# Mutating a nanobody against ClpS

The target was ClpS, the ATP-dependent Clp protease adaptor, from a Bacteroidota bacterium.

Target sequence: MNEESGKKELSRQEKGNDDRGWSLILHNDDHHTFDFVIGSLMEVLDHSAEQAEQCAFIAHTKGKCLVKKGHRDALLHQQGELARKGLVVSMKS

Starting nanobody: QVQLVESGGGLVQAGGSLRLSCAASGSPLSNYDIGWYRQAPGKQRELVAAIFRSGSILYADSVKGRFTLSRDNAKNTVYLQMNSLKPEDTAVYYCNVIAPRGYWGQGTQVTVSS

Predicted starting complex, target first:
């Protein structure tokens, strides 16, 4: 990251409560087993089994679940990986 | 292949309690994630409580604090203790592996009168 690009990145990183305040949201789908959803969350988001179970349960019973908070670019990558597995995921600031 | 049979339903007054049983045969219950579901007339079947192979127990918001799920490995049975029952808890209750594969038992009817 060069100094001029770094100043823009640092400015976004210092306003970065917005950039770091992003949320990844898993939406319920009726096509995947709990085991598949749990495994996907553990693999892509590094969830413990208990975290992934809780998220899958909440998504199933409430329709959606916040599965991770973090920086926008990292969550975009993880959103892409989960979407490639067929899961319905969105991002929210 | 595990087979699950529900029992323990009945008629109870509002504020009362019931304990439902989910007896398993053919395989240890500890090999499966098990859920209690309910279906009221005209409504979709909904998952209200789950016990996972990890040992985690989770409840839907509508029953949290009133329902308690437990497992007795010696009897290969899962129990749903339902306290402070309300008329809106009236439904046929089913136990099944999670997510269900379309094979449902007869269920057990719970009716809560006011």
């Amino acid at each position: 990251m060069n100094e001029e690009s770094g100043k823009k990145e640092l400015s976004r990183q210092e306003k970065g409560n917005d950039d770091r305040g992003w949320s990844l949201i898993l939406h319920n789908d009726d096509h995947h087993t709990f085991d598949f959803v749990i495994g996907s969350l553990m693999e892509v988001l590094d969830h413990s089994a208990e975290q992934a179970e809780q998220c899958a349960f909440i998504a199933h019973t409430k329709g959606k679940c916040l599965v991770k908070k973090g920086h926008r670019d990292a969550l975009l990558h993880q959103q892409g990986e989960l979407a490639r597995k067929g899961l319905v995921v969105s991002m929210k600031s | 292949q595990v087979q699950l049979v529900e029992s323990g339903g009945g008629l109870v007054q509002a504020g009362g309690s019931l304990r439902l049983s989910c007896a398993a045969s053919g395989s240890p219950l500890s090999n499966y994630d098990i859920g209690w579901y309910r279906q009221a007339p005209g409504k979709q079947r909904e998952l209200v409580a789950a016990i996972f192979r990890s040992g985690s127990i989770l409840y839907a918001d509508s029953v949290k604090g009133r329902f308690t799920l437990s497992r007795d490995n010696a009897k290969n049975t899962v129990y749903l203790q339902m306290n402070s029952l309300k008329p809106e808890d009236t439904a046929v209750y089913y136990c099944n592996v999670i997510a269900p594969r379309g094979y449902w038992g007869q269920g057990t009817q719970v009716t809560v009168s006011s």

The site was mostly helical, comprising the target's F34, D35, I38, A49, E50, E53, Q54, F57 and H60 to K62, plus the loop residue T33. Both chains were numbered sequentially, without an antibody scheme. All structures and binding outcomes came from computed predictions of the interface, not from measurements. Each round mutated the working design, the best nanobody so far, and was compared with it.

## Round 1: F52E

F52E, in CDR2, gave a large predicted loss and was discarded. The phenylalanine had packed against the target's F34, I38 and E53, whereas the mutant could not be placed reliably. Glutamate probably suited neither the hydrophobic residues nor the neighbouring acid.

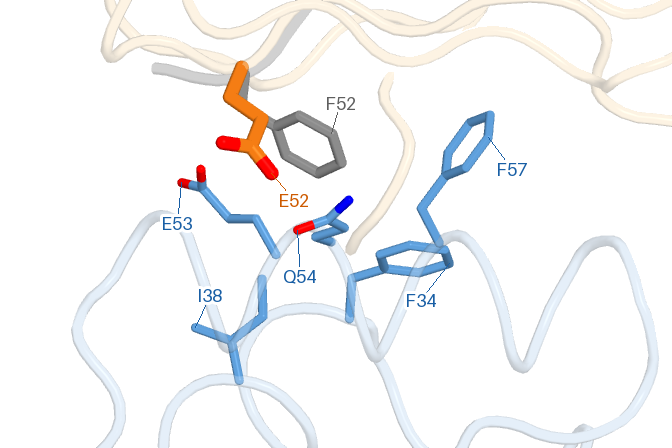
F52E overlaid on the earlier pose near target F34, I38, E53 and F57, with old side chains gray, new ones orange and target residues blue in the close-ups. Each close-up shows one of several predicted models, with close polar atoms joined by dashes; a bond that most other predictions lack is treated as absent in the text.

## Round 2: R53F

Computed binding went down sharply with R53F, also in CDR2. The arginine had formed a salt bridge with the target's D35, which phenylalanine could not do. That probably explained why no dependable complex emerged, and arginine stayed.

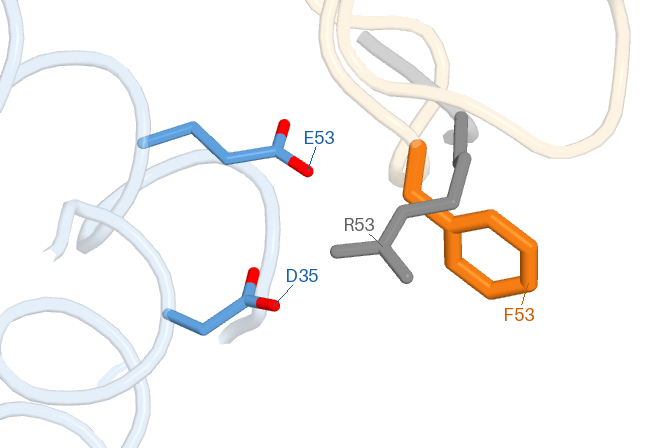
R53F overlaid on the earlier pose, beside target D35 and E53.

## Round 3: L58V

L58V was predicted to diminish binding greatly and was dropped. This CDR2 leucine had rested against the target's Q54 and F57, but the valine variant had no convincing pose. Branching close to the backbone may have fitted poorly here.

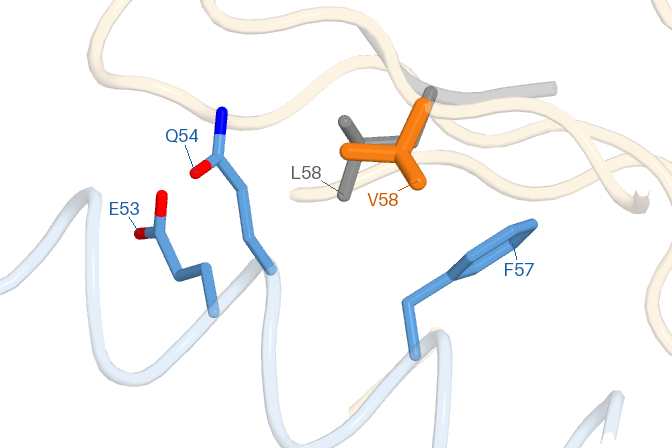
L58V with target E53, Q54 and F57.

## Round 4: F52I and L58F

Together, F52I and L58F produced a large predicted loss, and neither was kept. They altered the side chains covering the target's F34, I38 and E53 and its Q54 and F57, respectively. Both positions remained hydrophobic, yet the binding pose became uncertain. Either mutation, or both, could have been responsible.

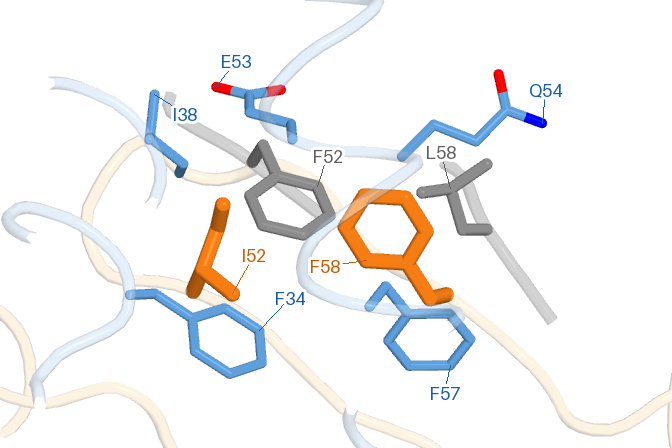
F52I and L58F with target F34, I38, E53, Q54 and F57.

## Round 5: F52K

With F52K, computed binding fell steeply. Lysine might in principle have paired with the target's E53, but no reliable arrangement appeared. Its flexible, charged chain was probably a poor substitute for a ring against the target's F34 and I38, and phenylalanine remained.

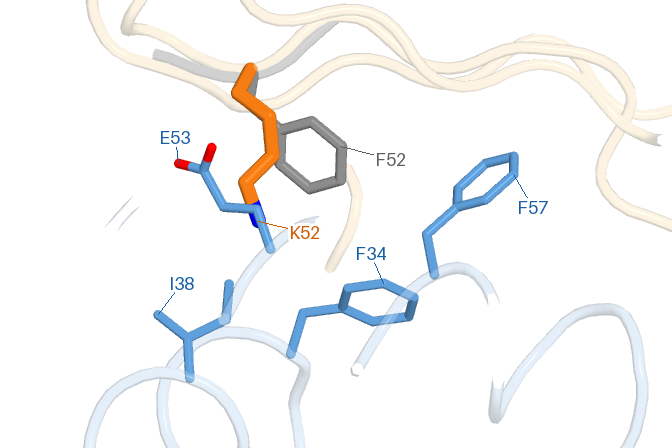
F52K overlaid on the earlier pose, among target F34, I38, E53 and F57.

## Round 6: A99L

A99L, in CDR3, brought a large predicted loss and was set aside. The alanine had made no consistent contact with the target, and the leucine variant lacked a trustworthy pose. The contacts offered no explanation, although a bulky nonpolar group may have been hard to accommodate.

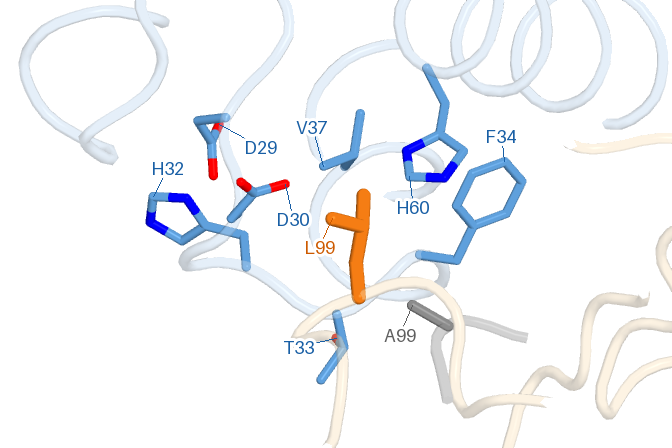
A99L with target D29, D30, H32, T33, F34, V37 and H60.

## Round 7: I98L

I98L, in CDR3, was predicted to boost binding greatly and entered the working design. Both isomers packed against the target's F34, so the contacts alone did not explain the difference. Leucine branches farther from the backbone and may have met the ring more comfortably.

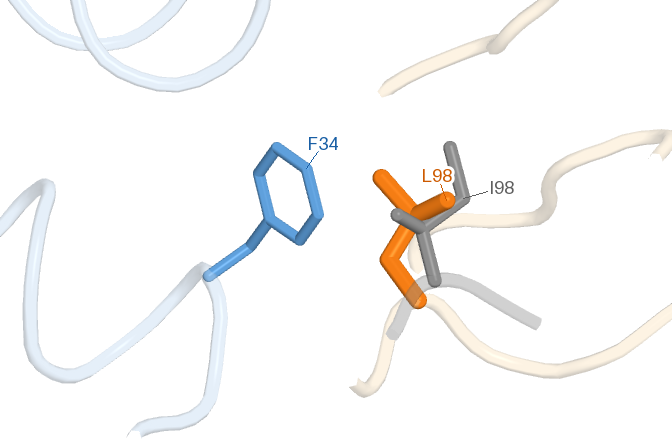
I98L beside target F34.

## Round 8: A99D

A predicted gain followed from A99D, which was carried forward. Where alanine had only grazed the target's F34, aspartate packed against T33 and F34 and hydrogen-bonded to the backbone of F34 and D35. These target residues lay at the start of a helix, where exposed amide groups commonly welcome a carboxylate. That pairing apparently outweighed the nearby negative charge of the target's D35.

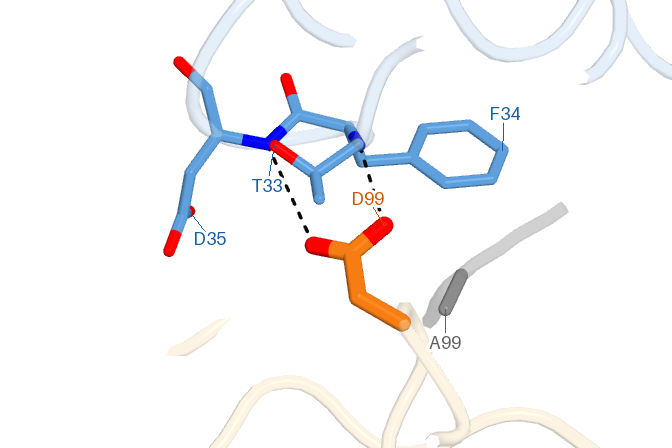
A99D with target T33, F34 and D35.

## Round 9: D99E

Computed binding went down with D99E, so aspartate was retained. Glutamate still touched the target's T33 and bonded to the D35 backbone, with the like charge still close, but lost both the packing and the backbone bond at F34. The extra methylene probably shifted the carboxylate out of register.

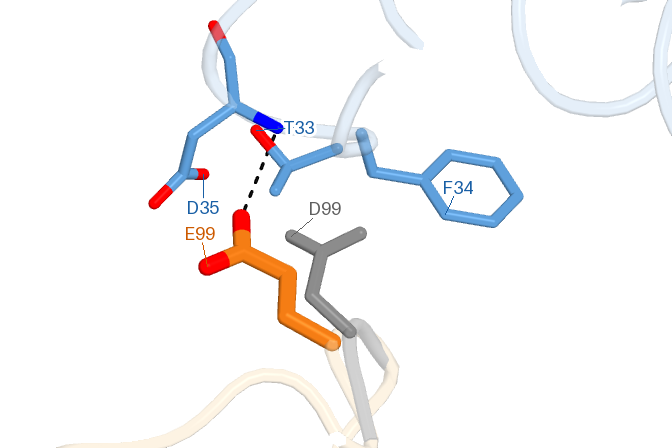
D99E with target T33, F34 and D35.

## Round 10: D33Q and L58A

The combination of D33Q, in CDR1, and L58A yielded a predicted gain, and both joined the working design. Glutamine replaced a like-charge encounter with the target's D35 by a hydrogen bond to it. Alanine kept contact with the target's F57 but gave up Q54.

Relative to the preceding design, the nanobody's F52 gained packing against the target's F34 and F57, and its S54 gained a backbone hydrogen bond to the target's E53. Relieved repulsion or a resettled CDR2 could have helped, but neither mutation was tested alone.

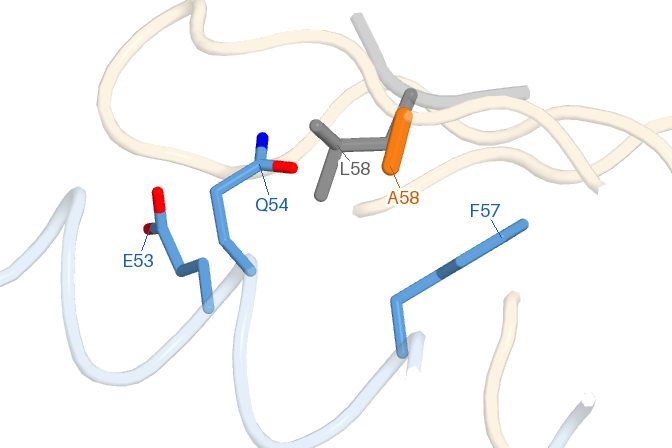
L58A with target E53, Q54 and F57.

## Round 11: S56L

S56L, in CDR2, left computed binding essentially unchanged and was not adopted. Serine had touched the target's E50 and hydrogen-bonded to E53, while leucine packed against E53 and Q54. The nanobody's I57 also lost a backbone hydrogen bond to the target's Q54, and its D99 lost packing against target T33 and the bond to the F34 backbone. The new packing may have offset these losses.

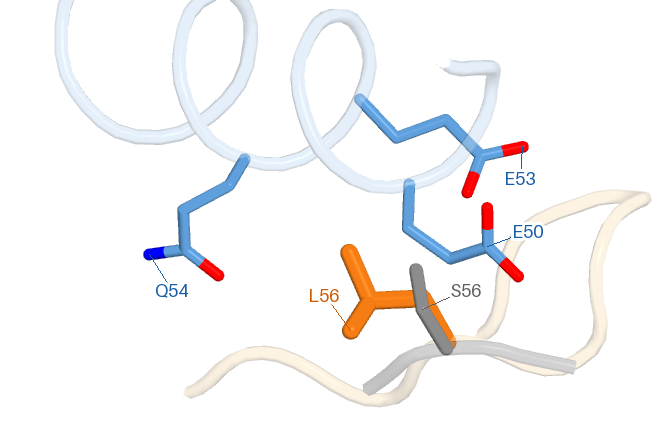
S56L with target E50, E53 and Q54.

## Round 12: F52R

F52R was predicted to diminish binding severely and was rejected. The ring had by then contacted the target's F34, I38, E53 and F57, and with arginine no credible pose was found. As with glutamate and lysine, a charged group seemed ill suited to this largely hydrophobic patch.

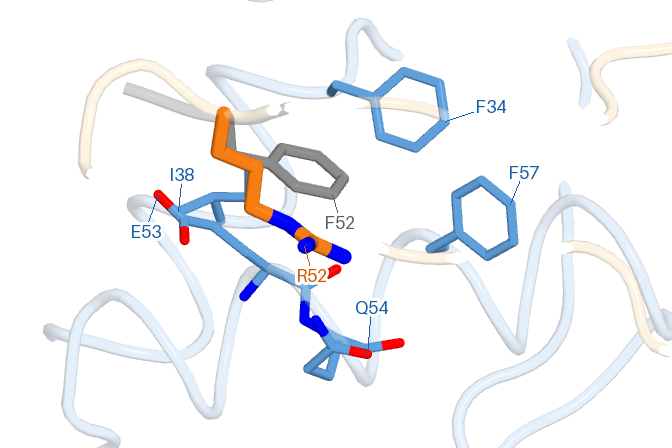
F52R overlaid on the earlier pose, among target F34, I38, E53, Q54 and F57.

## Round 13: S54T

Neither a clear predicted gain nor a loss came from S54T, in CDR2, and serine stayed. Threonine preserved the contact with the target's E50 and the side-chain and backbone hydrogen bonds to E53, adding some packing against E53. The shared hydroxyl probably mattered more than the extra methyl.

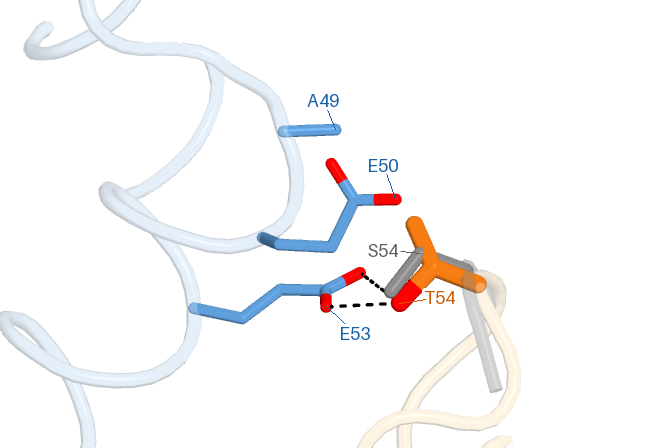
S54T with target A49, E50 and E53.

## Round 14: I34M

Computed binding held about level with I34M, in CDR1, which was not kept. Neither side chain contacted the target persistently. The nanobody's D99 lost its packing against the target's T33 and F34 and its bond to the F34 backbone, and the contacts did not explain why this cost so little.

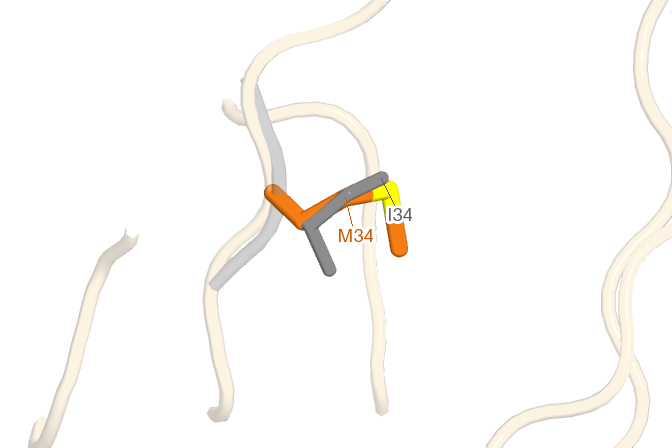
I34M, with no target residue close enough to be drawn.

## Round 15: L98I

The reversion L98I gave a predicted loss, and leucine remained. Again both residues packed against the target's F34. Leucine had now been preferred in two backgrounds, suggesting that side-chain shape mattered beyond the mere presence of a contact.

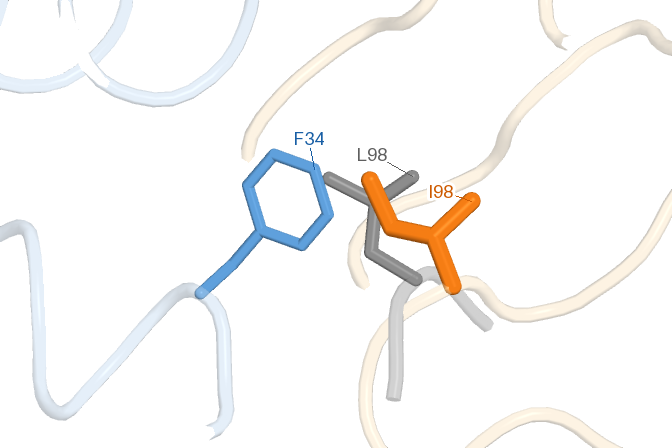
L98I beside target F34.

## Round 16: D99P

Computed binding dropped sharply with D99P, which was discarded. Proline only brushed the target's F34, giving up aspartate's packing against T33 and F34 and its bonds to the F34 and D35 backbone. The nanobody's S54 also lost its backbone bond to the target's E53. The missing carboxylate probably contributed, and proline may also have constrained CDR3.

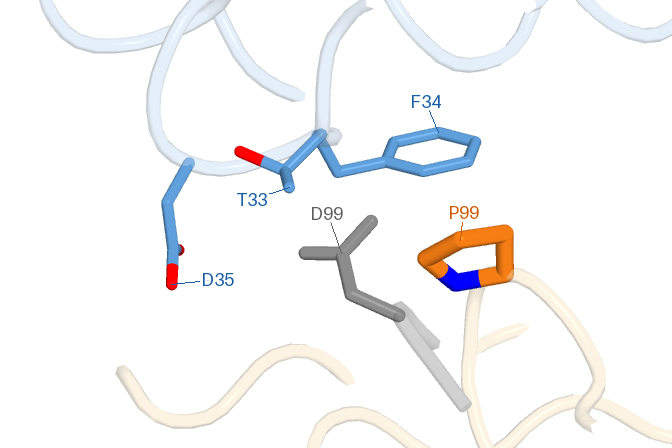
D99P with target T33, F34 and D35.

## The final design

The best design emerged from round 10 and carried D33Q, L58A, I98L and A99D. It showed a large predicted gain over the starting nanobody, with a confidently modelled interface.

Final sequence: QVQLVESGGGLVQAGGSLRLSCAASGSPLSNYQIGWYRQAPGKQRELVAAIFRSGSIAYADSVKGRFTLSRDNAKNTVYLQMNSLKPEDTAVYYCNVLDPRGYWGQGTQVTVSS

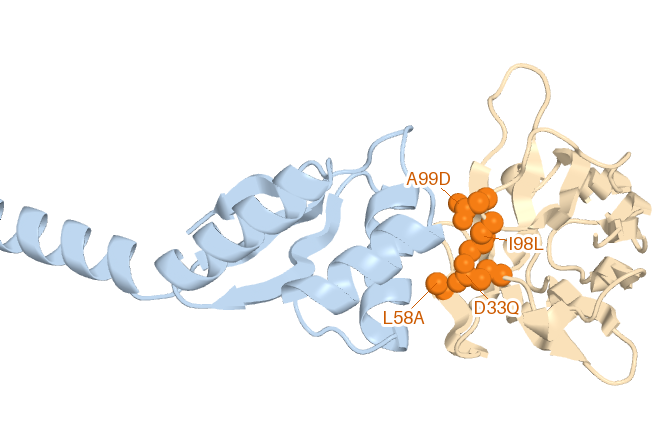
The whole final complex, with the target pale blue, the nanobody pale orange and side chains differing from the start as orange spheres.

## What the predictions favoured

The predictions favoured hydrophobic cover for the target's F34, I38 and F57. On the nanobody, this meant phenylalanine at 52 and leucine rather than isoleucine at 98, supported by the unmutated L47 and A50. Alanine sufficed at 58, at least alongside Q33.

Around that core, the preferred partners were polar. The nanobody's R53 and Q33 engaged the target's D35, and its short acidic D99 bonded to the backbone of target F34 and D35. Serine or threonine at nanobody position 54 served the target's E53, while 56 tolerated serine or leucine. The framework's D61, never varied, formed a salt bridge with the target's K62.

The changes to avoid in the nanobody were a charge at 52, phenylalanine in place of R53, valine at 58, the F52I and L58F pair, and leucine, proline or the longer glutamate at 99.